Engineer: The target is the 2'-5' RNA ligase from Actinomycetes: MSHAAEQAPIVVSARLDATAQEFFDTLRRRHFPADRLVVGAHLTLFHAIPGDALGEVLADLRDCVPSGPVTAPVRPPRSLGRGVAYDLDAPALVELHRRLRERWAPLLTRQDAQPLRPHVTVQNKVTPEQARRTLELLAAQERPAAAVSDGVEVWRYVGGPWEPVTTVEFG

The starting nanobody, numbered sequentially along its chain, is: QVQLQESGGGLVQAGGSLRLSCAASGSDIDNGIMTWYRQAPGKQREWVATMYKNRPATYASSVEGRFTLSRDNAKNTVYLQMNSLKPEDTAVYYCNLFLDGEQYWGQGTQVTVSS

Structure prediction before any mutation:
């Protein structure tokens, strides 16, 4: 087995229940520019952890993940300026991120070192006018009352669709 | 507006060297992660190497020991020094900045290694 020479950057995201995931994926397919749509809807915890740290990442995730599923109310959609996202009220994910942020501090980019605001982006990279119209449309539509997260997913950022590595389950 | 421009590609014989540059404008390269990818005709884009601020760069196994990343923060530029080039290194090389949840790509620079 080759050592850690396969070391593309690591992405960590929260797994969402199938119903919430499909809701967000449907909106993302509809509203994200098709020529820029590479990955499905996601709640990112960390965007770019050094790829040679996979062993440390997996060990720390297993140590720090919540003891069971996390219920996260889904807030009304909000503007990103050039897109639209839904915030999720997920204190357990914020705390997970905070614990990992402390452990991984020398590894993190500036963006990953910021406190987590859990959210799922369904549109980005559009004009501000298109984002405003999408926000008005989505604010008038039903959304799930909550999403449930029961694990985190670990991926490699390989320049296209994310490549799966593993899932670390809560519990 | 973040923009990236690669340069330094060309035709070289096997065993030769090239240095690629990726110049960034519209953001400081230290604000995110700079990564090189490459794509050969008919193949999926593959990761080559990633530059980190406070940690040694990492490399794909196929290029480790032959390619070296460096940066010049005053010029907001990342370099990929490619030594001992092989025909299988032939590809369009792209730089990527991953910043604030967004990916920014250059237009690519062609590297062709003749046997």
């Amino acid at each position: 087995m080759s050592h850690a020479a396969e070391q593309a950057p690591i992405v960590v995201s929260a797994r969402l229940d199938a119903t919430a995931q499909e809701f967000f994926d449907t909106l993302r397919r509809r509203h994200f520019p098709a020529d820029r749509l590479v990955v499905g809807a996601h709640l990112t915890l960390f965007h770019a952890i050094p790829g040679d740290a996979l062993g440390e990442v997996l060990a720390d995730l297993r140590d720090c993940v919540p003891s069971g599923p996390v219920t996260a109310p889904v807030r009304p959609p909000r503007s990103l300026g050039r897109g639209v996202a839904y915030d999720l009220d997920a204190p357990a994910l914020v705390e997970l991120h905070r614990r990992l942020r402390e452990r991984w501090a020398p590894l993190l980019t500036r963006q990953d070192a910021q406190p987590l605001r859990p959210h799922v982006t369904v549109q980005n990279k559009v004009t501000p006018e298109q984002a405003r119209r999408t926000l008005e449309l989505l604010a008038a539509q039903e959304r799930p009352a909550a999403a449930v997260s029961d694990g985190v997913e670990v991926w490699r950022y390989v320049g296209g669709p994310w490549e799966p590595v593993t899932t670390v389950e809560f519990g | 507006q973040v923009q990236l421009q690669e340069s330094g590609g060309g035709l070289v014989q096997a065993g030769g060297s090239l240095r690629l540059s990726c110049a960034a404008s519209g953001s400081d390269i230290d604000n995110g992660i700079m990564t090189w990818y490459r794509q050969a005709p008919g193949k999926q884009r593959e990761w080559v190497a990633t530059m980190y601020k406070n940690r040694p760069a990492t490399y794909a196994s196929s290029v480790e020991g032959r390619f070296t990343l460096s940066r010049d923060n005053a010029k907001n530029t990342v370099y990929l020094q490619m030594n001992s080039l092989k025909p299988e290194d032939t590809a369009v090389y792209y730089c990527n900045l991953f910043l604030d949840g967004e990916q920014y790509w250059g237009q690519g620079t062609q590297v062709t290694v003749s046997s």

Analyst: Every structure and binding effect here is a computed prediction, plausible perhaps, but not measured.

Engineer: What does T58V do? In the binder's CDR2, T58 touches target Q7 and D52 and hydrogen-bonds to the Q7 backbone.

Analyst: It is predicted to diminish binding. The mutant has no reliable pose, so its contacts are unknown. Valine is similar in size but lacks the hydroxyl, which suggests that the hydrogen bond is useful.

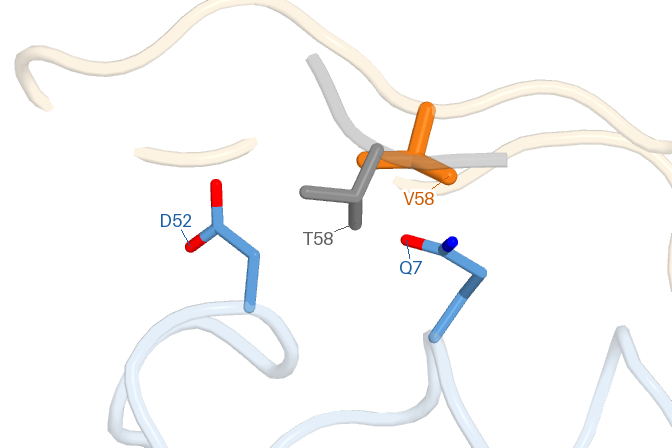
T58V is shown with the old side chain in gray, the new one in orange, and target Q7 and D52 in blue. The close-ups each come from a single predicted structure, whose polar contacts are dashed; the text counts only contacts that most of the models share.

Engineer: And F98I in CDR3, where the phenylalanine rests against target H47 and Y157?

Analyst: The modelled interaction gets much stronger, and this mutant becomes the parent, the design that further changes build on. I98 keeps Y157 but leaves H47. Binder R45 reaches target G159, while binder N96 and Q103 lose their hydrogen bonds to Y157. These contacts hardly explain the gain; perhaps a smaller, branched side chain seats the loop better.

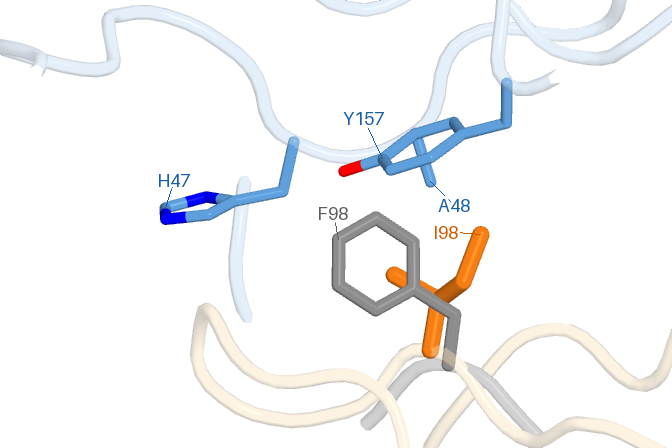
F98I is shown with target H47, A48 and Y157.

Engineer: Nearby, binder D100 makes a backbone hydrogen bond to target Q111. What about D100I?

Analyst: That is expected to reduce affinity sharply. Isoleucine lies against Q111 without the bond, so a hydrophobic contact seems a poor substitute at this polar spot.

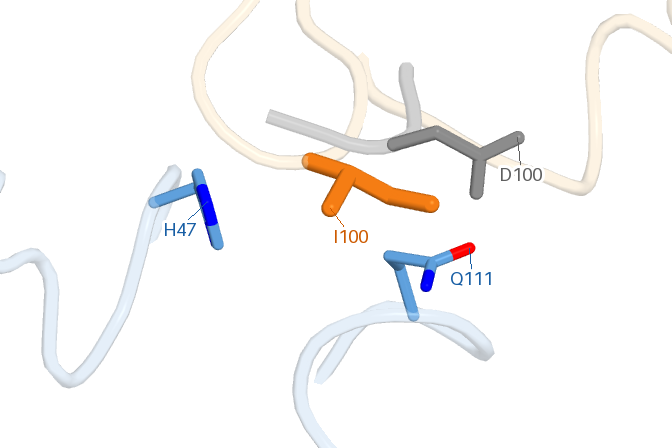
D100I appears beside target H47 and Q111.

Engineer: G101 in CDR3 also bonds to target Q111 through its backbone. How does G101Q fare?

Analyst: The modelled interface deteriorates greatly. Glutamine touches target H47 and H119 and hydrogen-bonds to H119 and T121, but the Q111 bond is gone. The new contacts may not repay the loss of glycine's small size and backbone freedom.

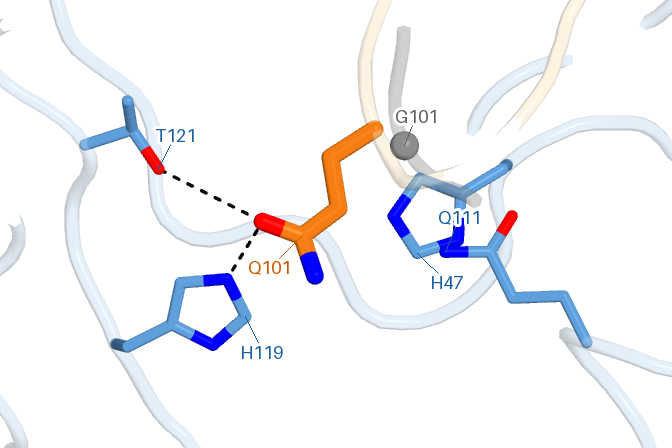
G101Q is drawn among target H47, Q111, H119 and T121.

Engineer: What happens with Q103R? This CDR3 glutamine leans on target Y157 and has a backbone hydrogen bond to target K125.

Analyst: The change is predicted to diminish binding severely. No dependable pose emerges, so I can only guess that a longer, positive side chain fits poorly near K125.

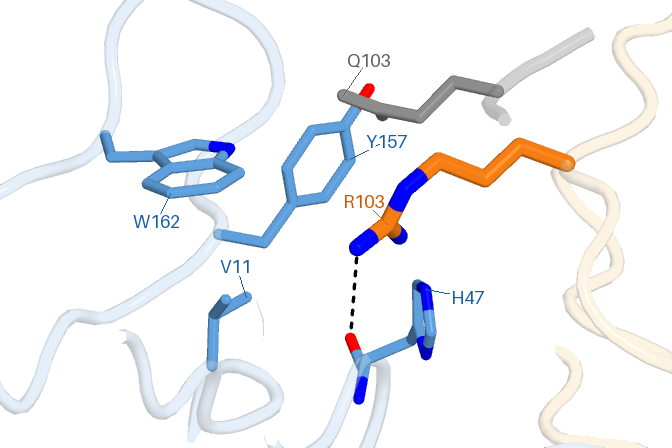
Q103R is shown with target V11, H47, Y157 and W162.

Engineer: Suppose binder G101, with its backbone bond to target Q111, takes the change G101L.

Analyst: The modelled interaction gets far weaker, and the mutant cannot be placed with confidence. With both polar and hydrophobic replacements disfavored, the loop probably needs glycine's compactness or flexibility.

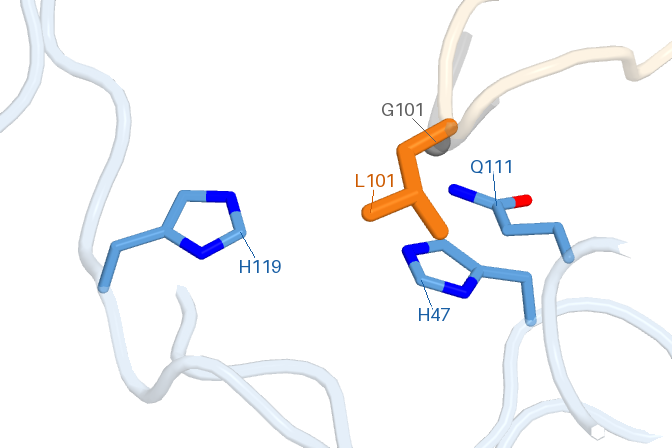
G101L is laid onto the parent's pose beside target H47, Q111 and H119.

Engineer: In CDR2, Y52 lies against target P50 and hydrogen-bonds to the backbone of target G51. What does Y52M do?

Analyst: It is expected to reduce affinity greatly. The binder adopts a different pose, with M52 against target E153, W155 and P164. Methionine has neither ring nor hydroxyl, so tyrosine may help fix the original orientation.

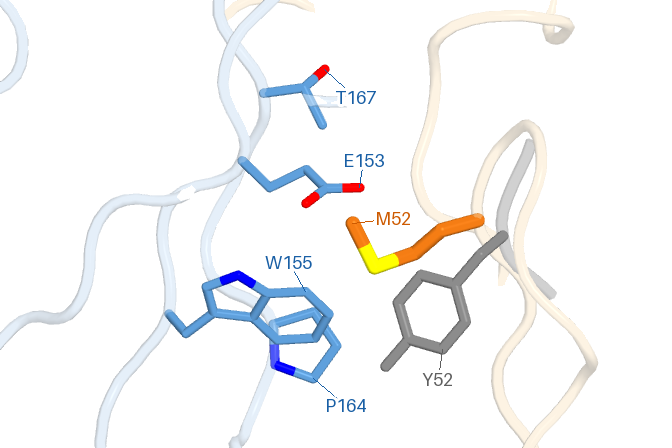
Y52M is shown near target E153, W155, P164 and T167, with the parent laid onto the mutant's pose.

Engineer: Take N31D and K53R together. N31 in CDR1 only grazes target R110, and K53 in CDR2 has no consistent partner.

Analyst: The pair is predicted to boost binding, and both changes enter the parent. D31 forms a salt bridge with R110, while R53 still lacks a steady contact. Binder Y37 gains packing against target Y157, and binder T58 loses its bond to target Q7. Charge pairing is a plausible reason, but this mutant cannot separate the two changes.

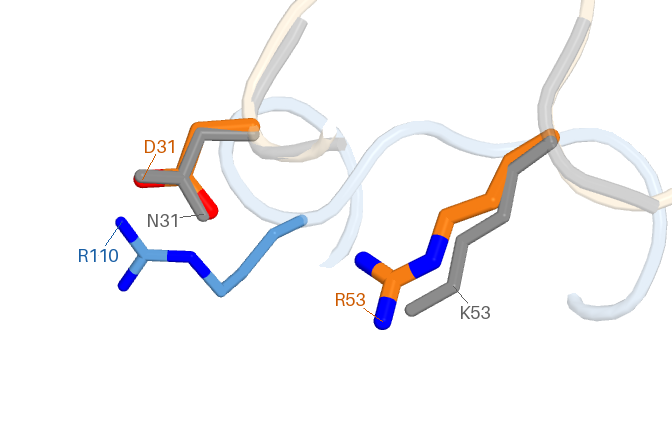
N31D and K53R are drawn with target R110.

Engineer: What about Y52W, at the binder tyrosine that meets target P50 and the G51 backbone?

Analyst: The modelled interface deteriorates. Tryptophan spreads over target P9, A48, I49 and P50 without bonding to G51. Binder I33 also loses target A48, and binder T58 loses target D52. As with methionine, the missing hydroxyl may matter, and the larger ring may displace its neighbors.

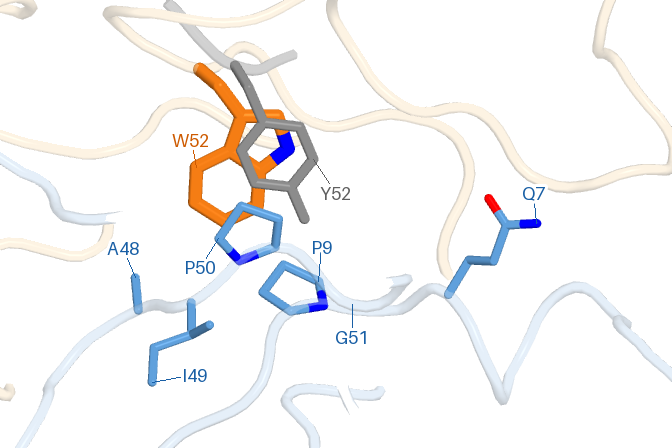
Y52W appears with target Q7, P9, A48, I49, P50 and G51.

Engineer: L99 in CDR3 just brushes target Q111. How does L99F compare?

Analyst: Predicted binding is about the same, so the parent stays. Phenylalanine also only skims Q111, which probably explains the tolerance. Binder W47 picks up target A5 and binder T58 regains its bond to target Q7, without evident benefit.

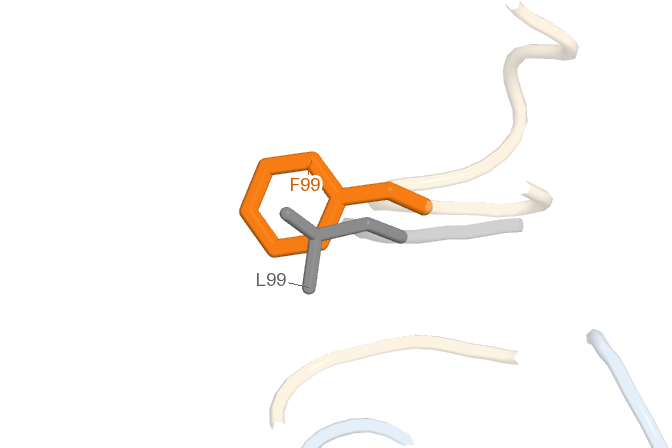
L99F is shown with no target residue close enough to draw.

Engineer: And R55L with T58E, both in CDR2? R55 rests on target P50 and L107 and forms a salt bridge with target D52, which T58 also touches.

Analyst: Together they make the modelled interaction much weaker. L55 keeps the packing but loses the salt bridge. E58 contacts target P50 through D52 and bonds to the G51 and D52 backbones, bringing its negative charge close to that of D52. Trading attraction for repulsion is a likely cause, though binder E102 and Y104 also shift contacts, and neither change is isolated.

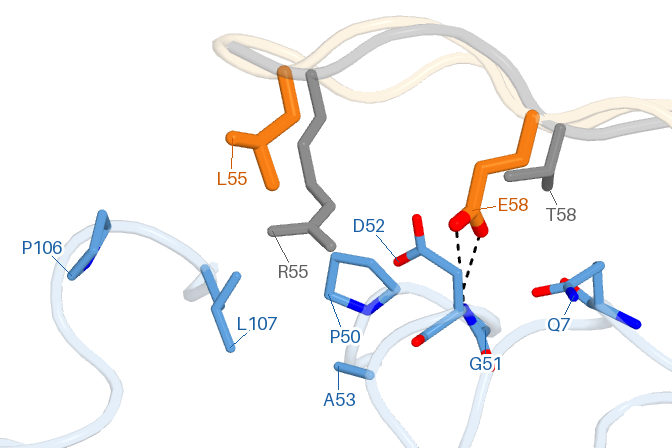
R55L and T58E are shown with target residues including P50, G51, D52 and L107.

Engineer: What if Y52M comes with I98M? Binder Y52 engages target P50 and the G51 backbone, and binder I98 touches target Y157.

Analyst: This mutant is predicted to diminish binding substantially. M52 keeps P50 without the G51 bond, and M98 touches target A48 and Y157. Binder Q103 and W105 gain contacts with Y157, but binder W47 and T50 come away from target P9. Y52M is already strongly disfavored alone, so the effect of I98M remains unclear.

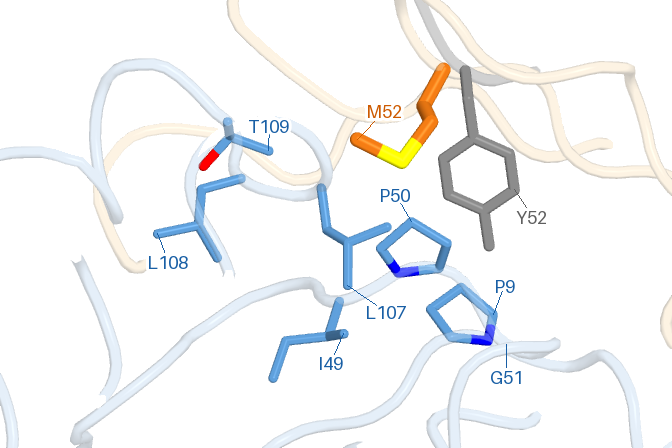
Y52M is drawn with target residues including P9, P50, G51 and L107.

Engineer: Consider L99I with G101R in CDR3. L99 lightly contacts target Q111, and the G101 backbone bonds to it.

Analyst: The modelled interface deteriorates badly. I99 remains peripheral, while R101 keeps the backbone bond and presses against target H47, Q111 and H119. Binder I33 trades target T109 for P9. Given the other G101 mutants, I suspect the arginine, and keeping that bond is apparently not enough.

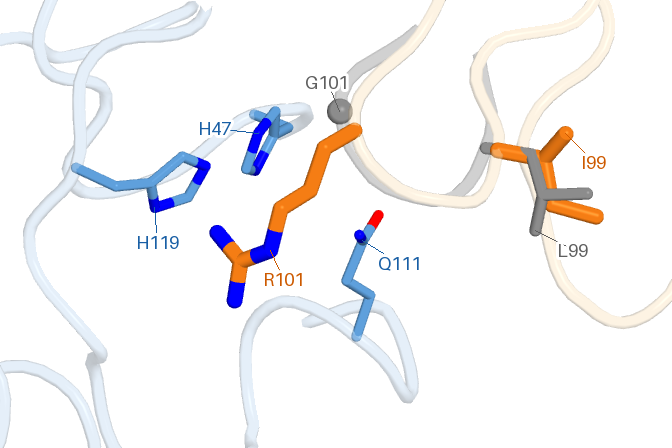
L99I and G101R appear with target H47, Q111 and H119.

Engineer: In CDR1, I33 sits against target A48 and T109. What comes of I33A?

Analyst: It is expected to enhance affinity, and the mutant becomes the parent. Alanine scarcely reaches either residue, but binder D28 and D30 now form salt bridges with target R110, and the D30 and R110 backbones hydrogen-bond. Binder Y37 loses target Y157, and binder E102 loses its bond to target N124. Removing bulk may let the acidic loop settle around the arginine.

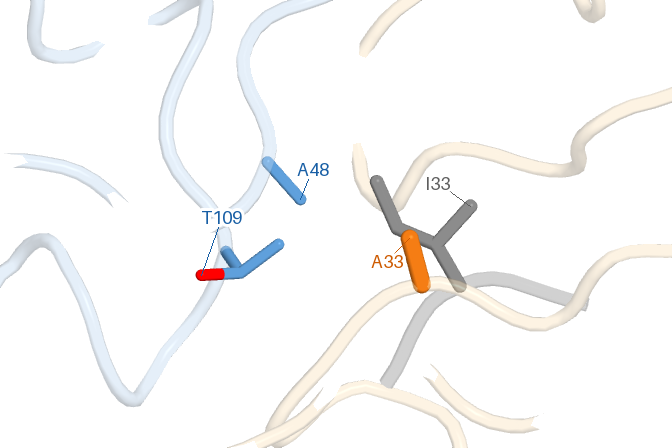
I33A is shown beside target A48 and T109.

Engineer: How about D30G with R53K? Binder D30 has those links to target R110, while binder R53 now bonds to the backbone of target L108 and sits near the like charge of R110.

Analyst: The modelled interaction gets far weaker. G30 holds no lasting contact, and K53 loses the L108 bond while staying near R110. Among other shifts, binder Y52, T58 and I98 lose some packing. Removing an attraction to R110 while keeping a repulsion could explain it, but either change may contribute.

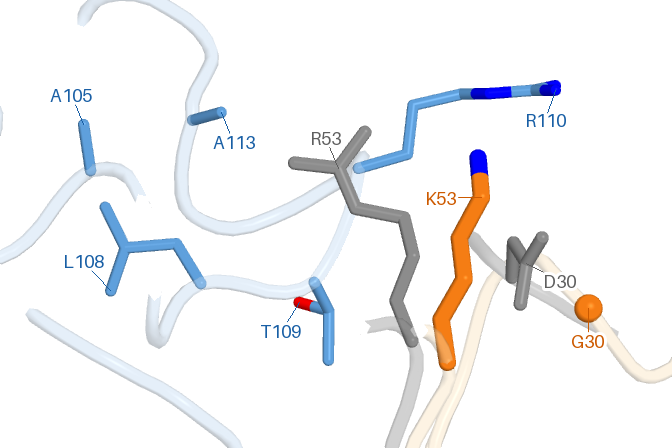
D30G and R53K are drawn with target A105, L108, T109, R110 and A113.

Engineer: Binder D31 has a salt bridge to target R110 and a backbone-to-backbone bond with target Q111. What does the reversion D31N do?

Analyst: Expected affinity is essentially unchanged, and the parent keeps D31. Asparagine hydrogen-bonds to R110 and preserves the backbone bond. The charge seems dispensable here, perhaps because binder D28 and D30 now engage R110. That cautions against crediting the earlier gain to N31D alone.

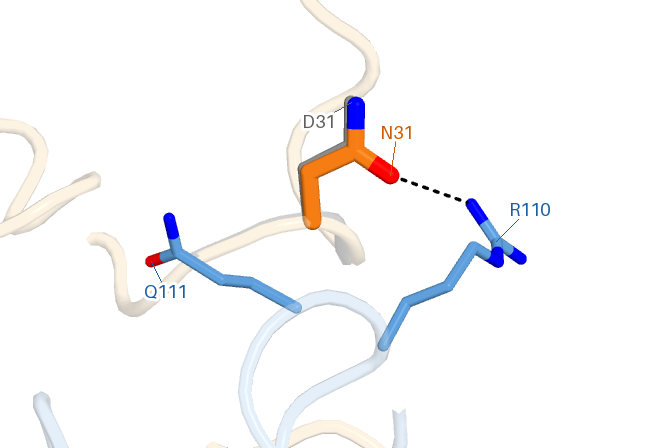
D31N appears with target R110 and Q111.

Engineer: And D30I with L99A? Binder D30 holds target R110 by salt bridge and backbone bond, and binder L99 now rests against target Q111.

Analyst: The combination is predicted to diminish binding. Both new residues make only glancing contact with those partners. Binder D28 loses its R110 salt bridge and binder R53 its bond to target L108, although binder E102 gains a salt bridge to target K125. Both mutants lacking D30 point to a role for that aspartate, but each carries a second change.

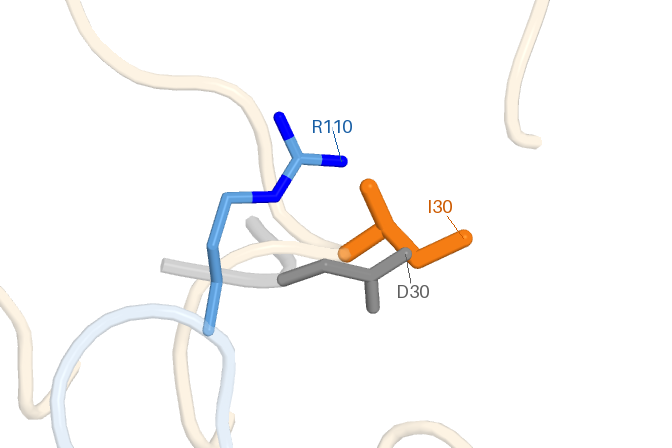
D30I is shown next to target R110.

Engineer: Which design comes out best overall?

Analyst: The one carrying N31D, I33A, K53R and F98I. Its modelled interaction is much stronger than the starting design's, and its interface is predicted with confidence: QVQLQESGGGLVQAGGSLRLSCAASGSDIDDGAMTWYRQAPGKQREWVATMYRNRPATYASSVEGRFTLSRDNAKNTVYLQMNSLKPEDTAVYYCNLILDGEQYWGQGTQVTVSS

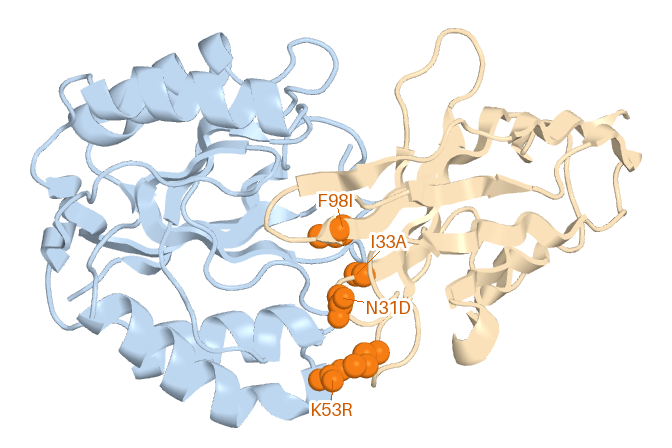
The whole complex shows the target in pale blue and the binder in pale orange, with N31D, I33A, K53R and F98I as orange spheres.

Engineer: So what does this target want from a binder?

Analyst: The predictions favor an acidic CDR1 around target R110, with aspartates at 28 and 30, aspartate or asparagine at 31, and a small residue at 33. In CDR2 they favor Y52 and T58, whose hydroxyls can reach the target backbone at G51 and Q7. Arginines at 53 and 55 look useful, though neither is tested alone. Framework Y37, R45 and W47, also untested, cover target V158 and G159, with W47 extending to target P9.

In CDR3, the predictions prefer isoleucine to phenylalanine at 98, against target Y157, and retain D100, G101 and Q103, while 99 accepts leucine or phenylalanine. They argue against a large side chain at 101, isoleucine at 100, arginine at 103, replacing Y52 and, less certainly, an acid facing target D52. Extra contacts alone are a poor guide, since some smaller side chains give a better modelled interface while touching less.